Biochemist: The target is a DUF1127 family protein from Octadecabacter, possibly just one domain of it: MTTLTATFFSGTSLRSRFETFRAQLDEKVAKRKIYQTTLKELEQCSARDLQDLGIAPSSIQQIAHEAAYGA

The starting nanobody is: QVQLQESGGGLVQPGGSLRLSCAASGSISYILLAGWYRQAPGKQREQVATINIQGSTKYADSVKGRFTISRDNAKNTVYLQMNSLKPEDTAVYYCNAKYLDGSGTLQESWGQGTQVTVSS

The two are predicted to dock like this:
């Protein structure tokens, strides 16, 4: 019978681990909102607007992704 | 809104060179189209050069072969290398950018301008 001796990660509190997880989740939600906003903005552009910006319609999703998440 | 800051203007003799810089500050996520415009006293502002997200450039006929626009995406900075300068290039040079801000909204900003004077 294996005795589960709790060797806890003594350097990090449970509260600190929750706070880190919450911050990471908040960042993911914020970046996704930036992505969705950019996508909507570019999808509302006319063909002439996209041409002036040098954006192919097929590249709109890629540009929105780069704007929200970086390269 | 974001502020664009031009630098590198000044006084130069005909045939000389200057390099203009336009640094963006504030909540910019991504510059889509950037450009340089100029306005001489008593004249309308004219497009000098633009660079889009694909790196494609456009130049006014009066500056083709002498001016080169470039960008540094990591620094959100746009440059204009001006060579073989002529007195008719004398003007206030303005930076313009169409960009995505930190919220992902499309915005446009202008710089306050930098003076370029080409004189003997």
């Amino acid at each position: 019978m294996t005795t589960l001796t709790a060797t806890f990660f003594s350097g990090t509190s449970l509260r600190s681990r929750f706070e880190t997880f919450r911050a990471q989740l908040d960042e993911k939600v914020a970046k996704r909102k930036i992505y969705q906003t950019t996508l909507k903005e570019l999808e509302q552009c006319s063909a002439r607007d996209l041409q002036d910006l040098g954006i192919a319609p097929s590249s709109i999703q890629q540009i929105a992704h780069e704007a929200a998440y970086g390269a | 809104q974001v502020q664009l800051q031009e630098s590198g203007g000044g006084l130069v003799q005909p045939g000389g060179s200057l390099r203009l810089s336009c640094a963006a500050s504030g909540s910019i996520s991504y510059i889509l189209l950037a450009g340089w415009y100029r306005q001489a006293p008593g004249k309308q502002r004219e497009q000098v050069a633009t660079i889009n997200i694909q790196g494609s450039t456009k130049y006014a006929d009066s500056v083709k072969g002498r001016f080169t626009i470039s960008r540094d995406n990591a620094k959100n900075t746009v440059y204009l290398q001006m060579n073989s300068l002529k007195p008719e290039d004398t003007a206030v040079y303005y930076c313009n950018a169409k960009y995505l801000d930190g919220s992902g909204t499309l915005q446009e900003s202008w710089g306050q301008g930098t003076q370029v004077t080409v004189s003997s």

Structural biologist: Every structure and binding change here comes from prediction, not measurement.

Biochemist: Numbering sequentially along each chain, binder Leu32 touches target Leu53 and Ile55, and binder Lys98 touches target Leu53. Is binding preserved with p.Leu32Lys + p.Lys98Val?

Structural biologist: No, predicted binding falls sharply, with no reliable pose. A charge against that hydrophobic patch may be costly.

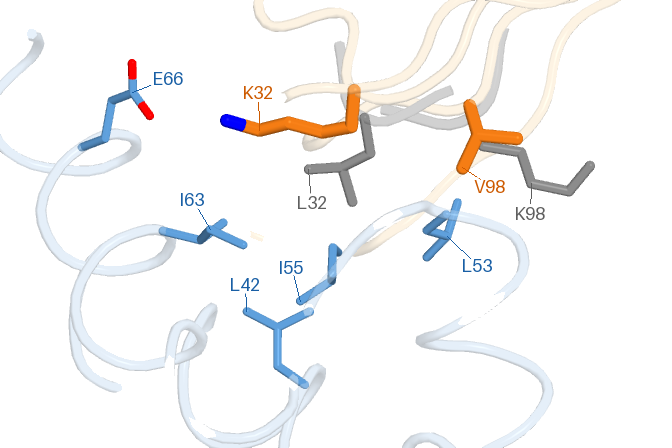
Mutations p.Leu32Lys + p.Lys98Val near target Leu53 and Ile55, with old side chains gray, new ones orange and target residues blue. Only one of the repeated predictions is pictured each time, with dashes for its possible hydrogen bonds; the text goes by what most predictions agree on, which may be fewer bonds.

Biochemist: Does p.Leu32Ile + p.Asn52Phe + p.Ser103Trp hold the target more firmly than the running best? Binder Asn52 shares target Leu53 with Leu32 and meets Gly54; binder Ser103 grazes target Ile34 and Thr37.

Structural biologist: No, far less firmly in the prediction, which cannot place the binder confidently. Two new aromatics may crowd the interface.

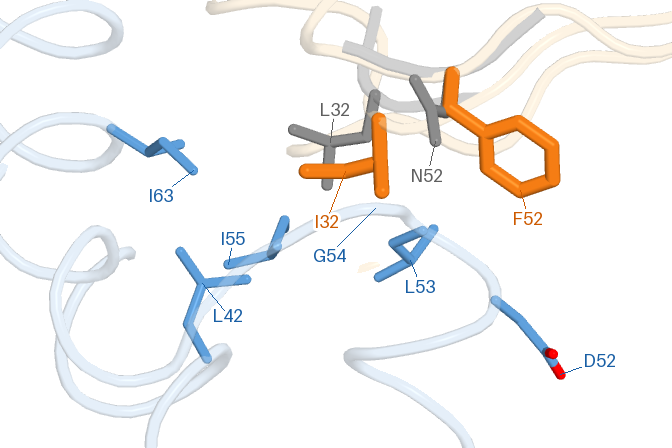
Mutations p.Asn52Phe + p.Leu32Ile overlaid on the earlier pose, near target Leu53 and Gly54.

Biochemist: Does p.Gln54Asn + p.Gly104Ala + p.Thr105Arg strengthen binding? Binder Gly104's backbone hydrogen-bonds to target Thr38, while Gln54 brushes target Gly54 and Thr105 brushes target Thr37 and Glu41.

Structural biologist: No, modelled binding gets much weaker. Without a trustworthy pose, the cause is unclear.

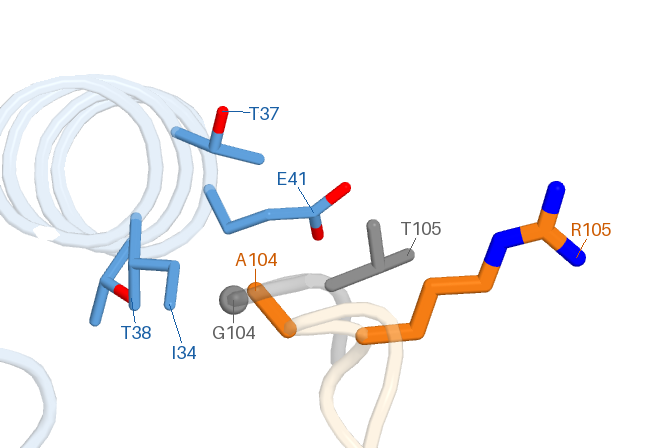
Mutations p.Gly104Ala + p.Thr105Arg near target Thr37, Thr38 and Glu41.

Biochemist: Is p.Ile53Val + p.Leu106Pro stronger or weaker? Binder Ile53 rests on target Ile63, and Leu106's backbone hydrogen-bonds to target Glu41.

Structural biologist: Much weaker by prediction, with no convincing pose. Proline lacks a backbone NH, so it probably forfeits that bond.

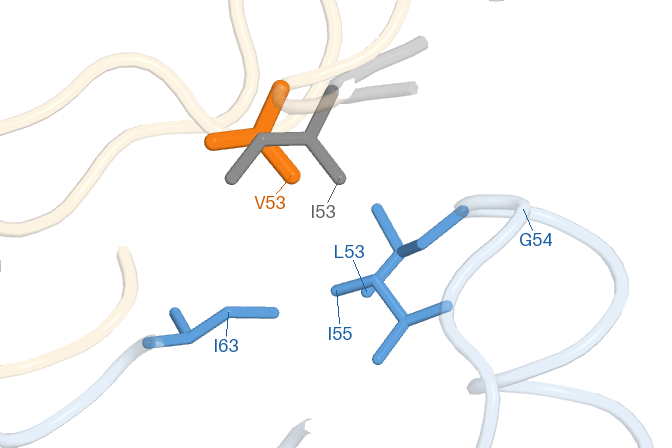
Mutation p.Ile53Val near target Ile55 and Ile63.

Biochemist: Is binding worse or better with p.Ser29Leu + p.Leu106Ile? Binder Ser29 hydrogen-bonds to target Ala67's backbone, and Leu106 has its bond to target Glu41.

Structural biologist: Better, as computed, making this the running best. Leu29 lies against target Ala67, and Ile106 keeps the backbone bond while packing against target Glu41. The added nonpolar contact may outweigh losing serine's bond and binder Leu32's contact with target Ile55.

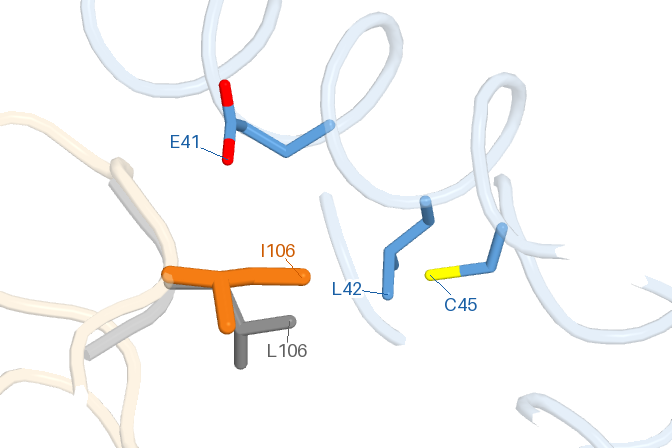
Mutation p.Leu106Ile near target Glu41, Leu42 and Cys45.

Biochemist: Is binding preserved with p.Ile53Trp + p.Lys98Arg + p.Thr105Arg? Binder Ile53 now shares a backbone hydrogen bond with target Leu53 and touches Gly54. Binder Lys98 has no stable contact, and Thr105 skims target Thr37 and Glu41.

Structural biologist: Yes, essentially preserved in the model, so the running best stays. Trp53 bonds to target Gly54's backbone and covers Ser59 and Ile63; Arg98 reaches target Leu53, and Arg105 target Glu41. Contacts lost by binder Asn52 and Gln54 may offset these gains.

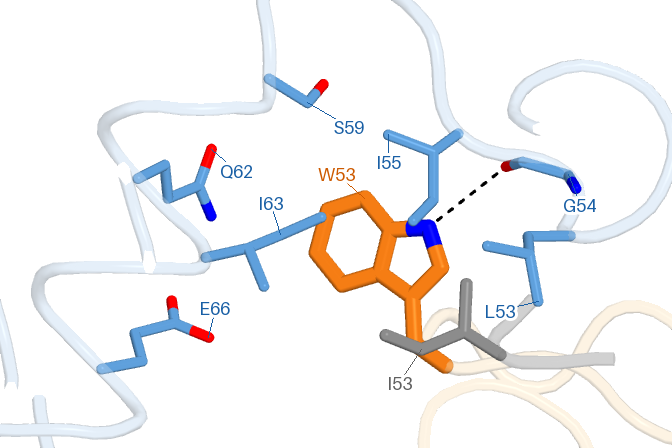
Mutation p.Ile53Trp near target Gly54, Ser59 and Ile63.

Biochemist: I'm curious whether p.Leu32Tyr + p.Leu33Phe binds more firmly. Both CDR1 leucines press on target Leu53.

Structural biologist: No, far less firmly, the prediction suggests, and the pose is uncertain. Two rings may not fit around that leucine.

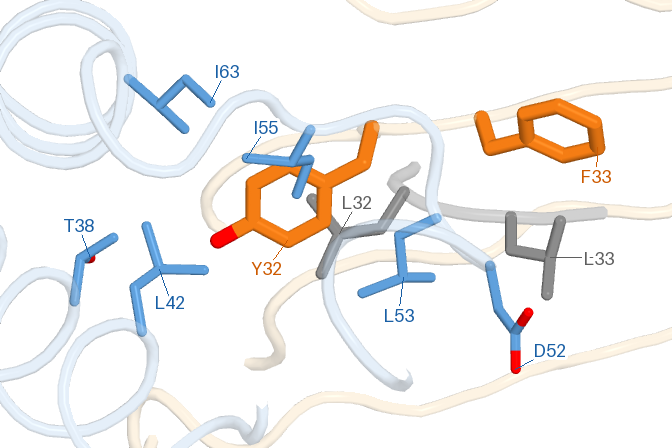
Mutations p.Leu32Tyr + p.Leu33Phe near target Leu42, Leu53 and Ile55.

Biochemist: Does p.Leu29Phe + p.Leu32Gly + p.Ser103Asp strengthen the hold? The binder's leucines touch target Ala67 and Leu53 respectively, and its serine grazes target Ile34 and Thr37.

Structural biologist: No, expected binding weakens greatly, and no dependable pose emerges. Glycine plausibly leaves a gap against target Leu53.

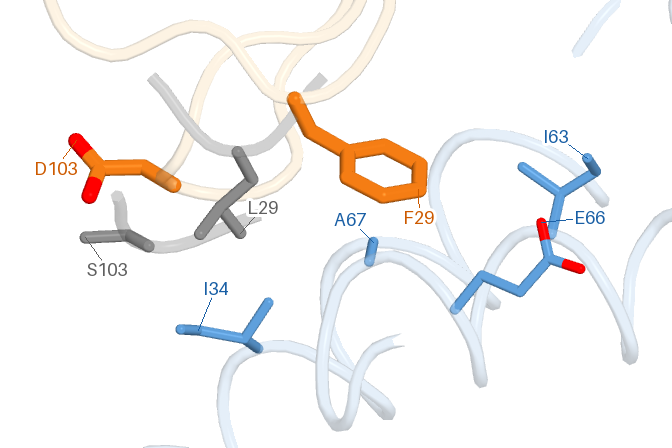
Mutations p.Leu29Phe + p.Ser103Asp near target Ile34 and Ala67.

Biochemist: Is p.Asn52Tyr + p.Leu100Tyr + p.Gly104Tyr stronger or weaker? Binder Asn52 touches target Leu53, while Leu100 and Gly104's backbone engage target Thr38.

Structural biologist: Predicted to be far weaker, without a credible pose. Three tyrosines may be too bulky for these close contacts.

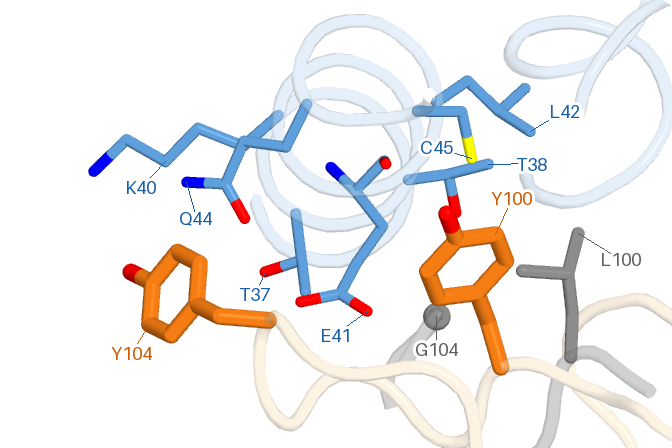
Mutations p.Leu100Tyr + p.Gly104Tyr overlaid on the earlier pose, near target Thr37, Thr38 and Glu41.

Biochemist: Is binding worse or better with p.Tyr30Ala + p.Gly104Thr + p.Ile106Tyr? Binder Tyr30 touches target Ala67, and the three old residues hydrogen-bond to target Glu66, Thr38 and Glu41 respectively.

Structural biologist: Much worse in the model, and the binder shifts. Ala30 hardly reaches target Ala67, while Thr104 and Tyr106 lean on target Thr37 and Glu41. Losing all three hydrogen bonds probably outweighs the contacts gained elsewhere.

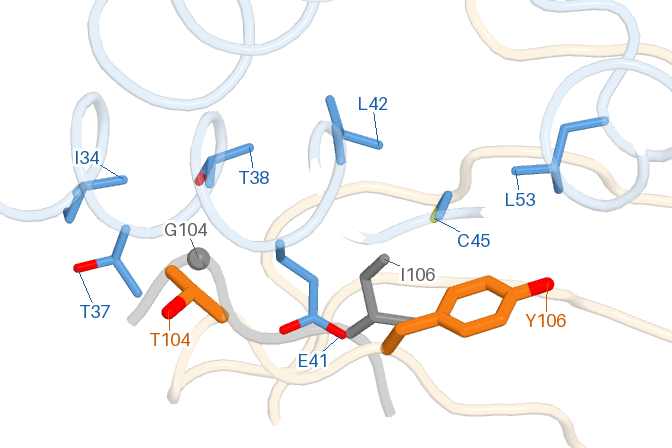
Mutations p.Gly104Thr + p.Ile106Tyr near target Thr37, Thr38 and Glu41.

Biochemist: Is binding preserved with p.Lys98Arg + p.Gly104Ala? Binder Lys98 has no lasting contact, and Gly104 bonds to target Thr38.

Structural biologist: No, predicted binding is greatly reduced. Arg98 meets target Leu53, and Ala104 trades the bond for contact with target Thr37. Binder Leu29 leaves target Ala67, and binder Asn52 and Ile53 lose their links to target Leu53, which may explain the drop.

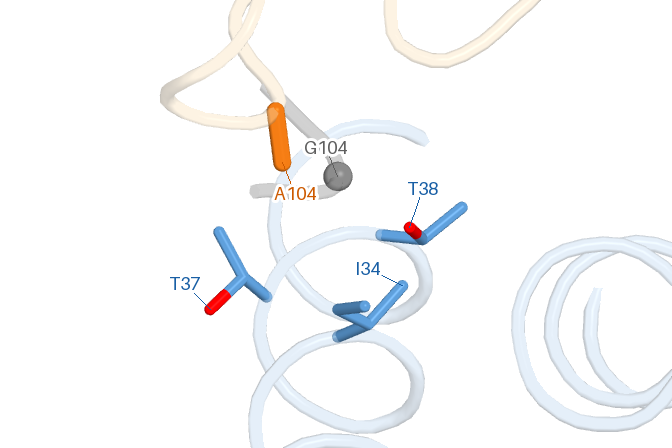
Mutation p.Gly104Ala near target Ile34, Thr37 and Thr38.

Biochemist: Does p.Ile53Trp + p.Gly104Ala bind more firmly than the running best? Binder Ile53 engages target Leu53 and Gly54, and Gly104 bonds to target Thr38.

Structural biologist: Yes, more firmly by prediction, so both mutations carry forward. Trp53 spreads across target Ser59, Gln62 and Ile63, Ala104 fits against target Thr37 and Thr38, and binder Lys98 regains target Leu53. Broader packing seemingly outweighs the lost hydrogen bonds. Neither mutation helped in its earlier combinations, so context appears to matter.

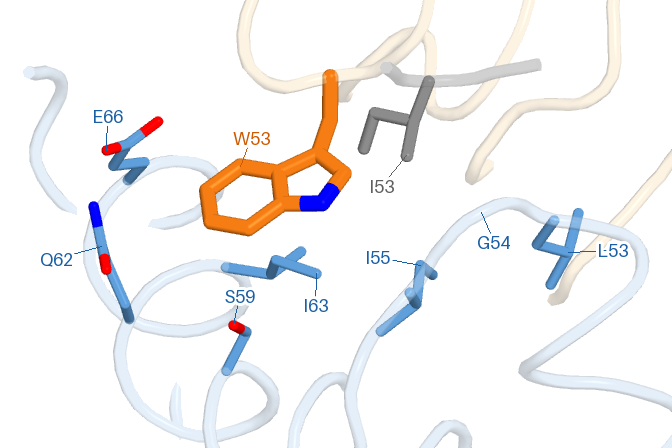
Mutation p.Ile53Trp near target Ser59, Gln62 and Ile63.

Biochemist: Does p.Leu32Tyr + p.Thr105Val strengthen binding? Binder Leu32 sits against target Leu53, and Thr105 just brushes target Glu41.

Structural biologist: No, computed binding gets far weaker. Tyr32 reaches target Leu42, Leu53, Ile55 and Ile63, while Val105 makes no consistent contact. The ring may act as a wedge, since binder Leu29 loses target Ala67, Ala104 loses target Thr38, and Ile106's bond to target Glu41 disappears.

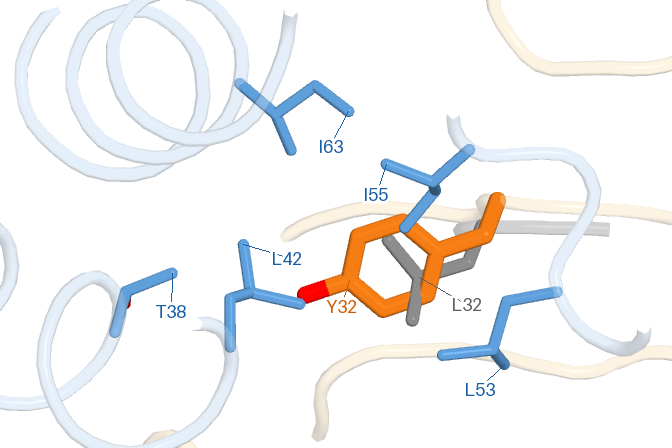
Mutation p.Leu32Tyr near target Leu42, Leu53, Ile55 and Ile63.

Biochemist: Is p.Leu32Pro + p.Ala104Leu + p.Thr105Arg stronger or weaker? Binder Leu32 touches target Leu53, Ala104 meets target Thr37 and Thr38, and Thr105 skims target Glu41.

Structural biologist: Far weaker, as modelled, with the placement unresolved. Proline could distort CDR1, and leucine may overfill alanine's space.

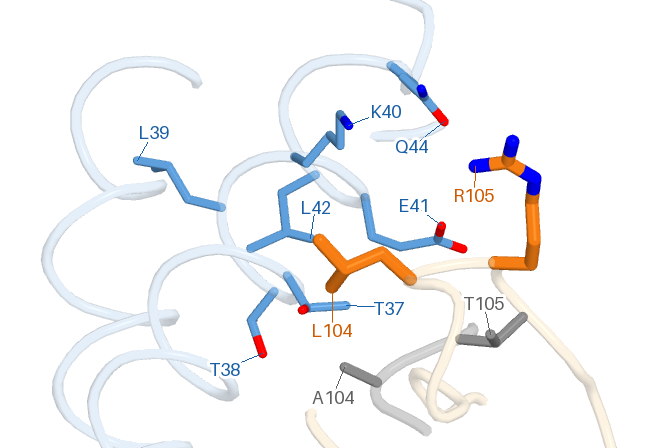
Mutations p.Ala104Leu + p.Thr105Arg overlaid on the earlier pose, near target Thr37, Thr38 and Glu41.

Biochemist: Is binding worse or better with p.Leu32Val + p.Ile106Thr? Binder Leu32 contacts target Leu53, and Ile106 both packs against and bonds to target Glu41.

Structural biologist: Much worse, the model predicts. Val32 touches target Leu53 and Ile55, but Thr106 leaves target Glu41 for Leu53, and binder Leu100 loses target Thr38. CDR3's grip on that helix probably loosens.

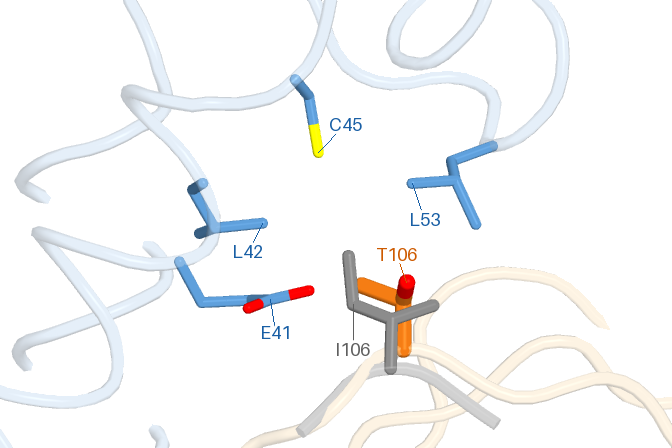
Mutation p.Ile106Thr near target Glu41 and Leu53.

Biochemist: Is binding preserved with p.Ala34Leu + p.Lys98Arg + p.Gly102Asp? Of these binder residues, only Lys98 has a steady contact, with target Leu53.

Structural biologist: Preserved and improved in the prediction, giving a new running best. Arg98 stays on target Leu53, Leu34 and Asp102 make no regular contact, and binder Asn52 gains target Gly54. The contacts hardly explain the improvement; the loops may be better supported.

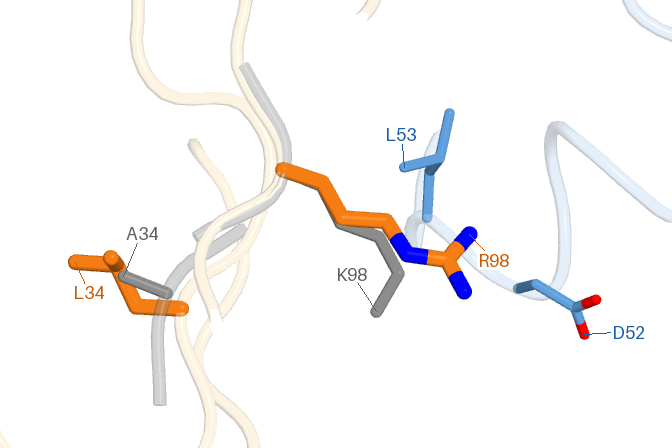
Mutations p.Lys98Arg + p.Ala34Leu, with target Asp52 and Leu53.

Biochemist: Does p.Ser103Gly + p.Thr105Arg + p.Ile106Leu hold the target more firmly? Binder Ser103 grazes target Thr37, Thr105 grazes target Glu41, and Ile106 packs against and bonds to that glutamate.

Structural biologist: No, less firmly, as computed. Gly103 and Arg105 remain peripheral, and Leu106 keeps the Glu41 contacts while adding target Leu53. Binder Leu32 gains target Ile63, but Asn52 loses target Gly54. The contacts give no clear cause, though glycine might loosen CDR3.

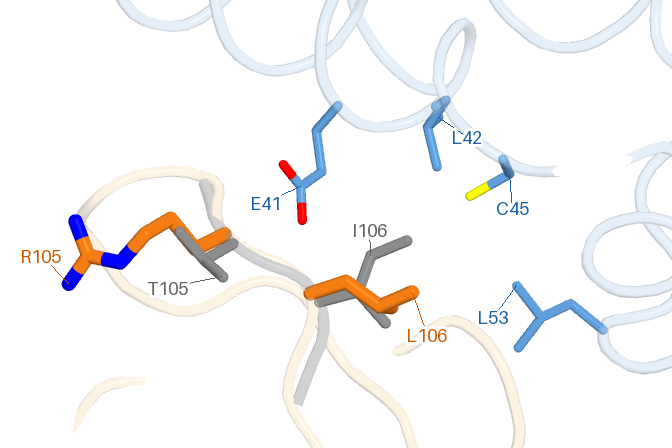
Mutations p.Ile106Leu + p.Thr105Arg near target Glu41 and Leu53.

Biochemist: Which design is best overall?

Structural biologist: The one carrying p.Ser29Leu + p.Ala34Leu + p.Ile53Trp + p.Lys98Arg + p.Gly102Asp + p.Gly104Ala + p.Leu106Ile. It has a confidently modelled interface and is predicted to bind far better than the start: QVQLQESGGGLVQPGGSLRLSCAASGSILYILLLGWYRQAPGKQREQVATINWQGSTKYADSVKGRFTISRDNAKNTVYLQMNSLKPEDTAVYYCNARYLDDSATIQESWGQGTQVTVSS

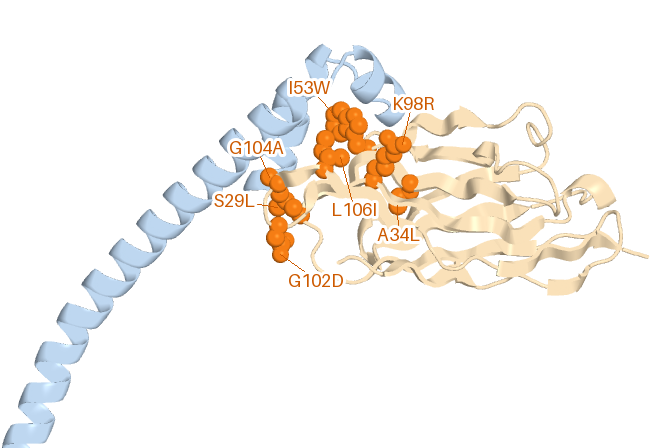
The final complex, with the target pale blue, the binder pale orange and side chains that differ from the start as orange spheres.

Biochemist: What does this target want from a binder?

Structural biologist: The predictions favor surrounding target Leu53 with binder Leu32, Leu33 and the long side chain of Arg98, with Asn52 hydrogen-bonding to target Gly54's backbone. On the target's last helix, they favor binder Leu29 against Ala67, Tyr30 bonding to Glu66, and Trp53's broad ring over Ser59, Gln62 and Ile63. In CDR3, they favor a small residue at 104 against target Thr37 and Thr38, with alanine succeeding only alongside Trp53, and isoleucine at 106 with its backbone bonded to target Glu41.

They disfavor replacing binder Leu32, aromatics at 52, anything larger than alanine at 104, and proline, tyrosine or threonine at 106. Since every mutation comes with others, these preferences remain inferences from combinations.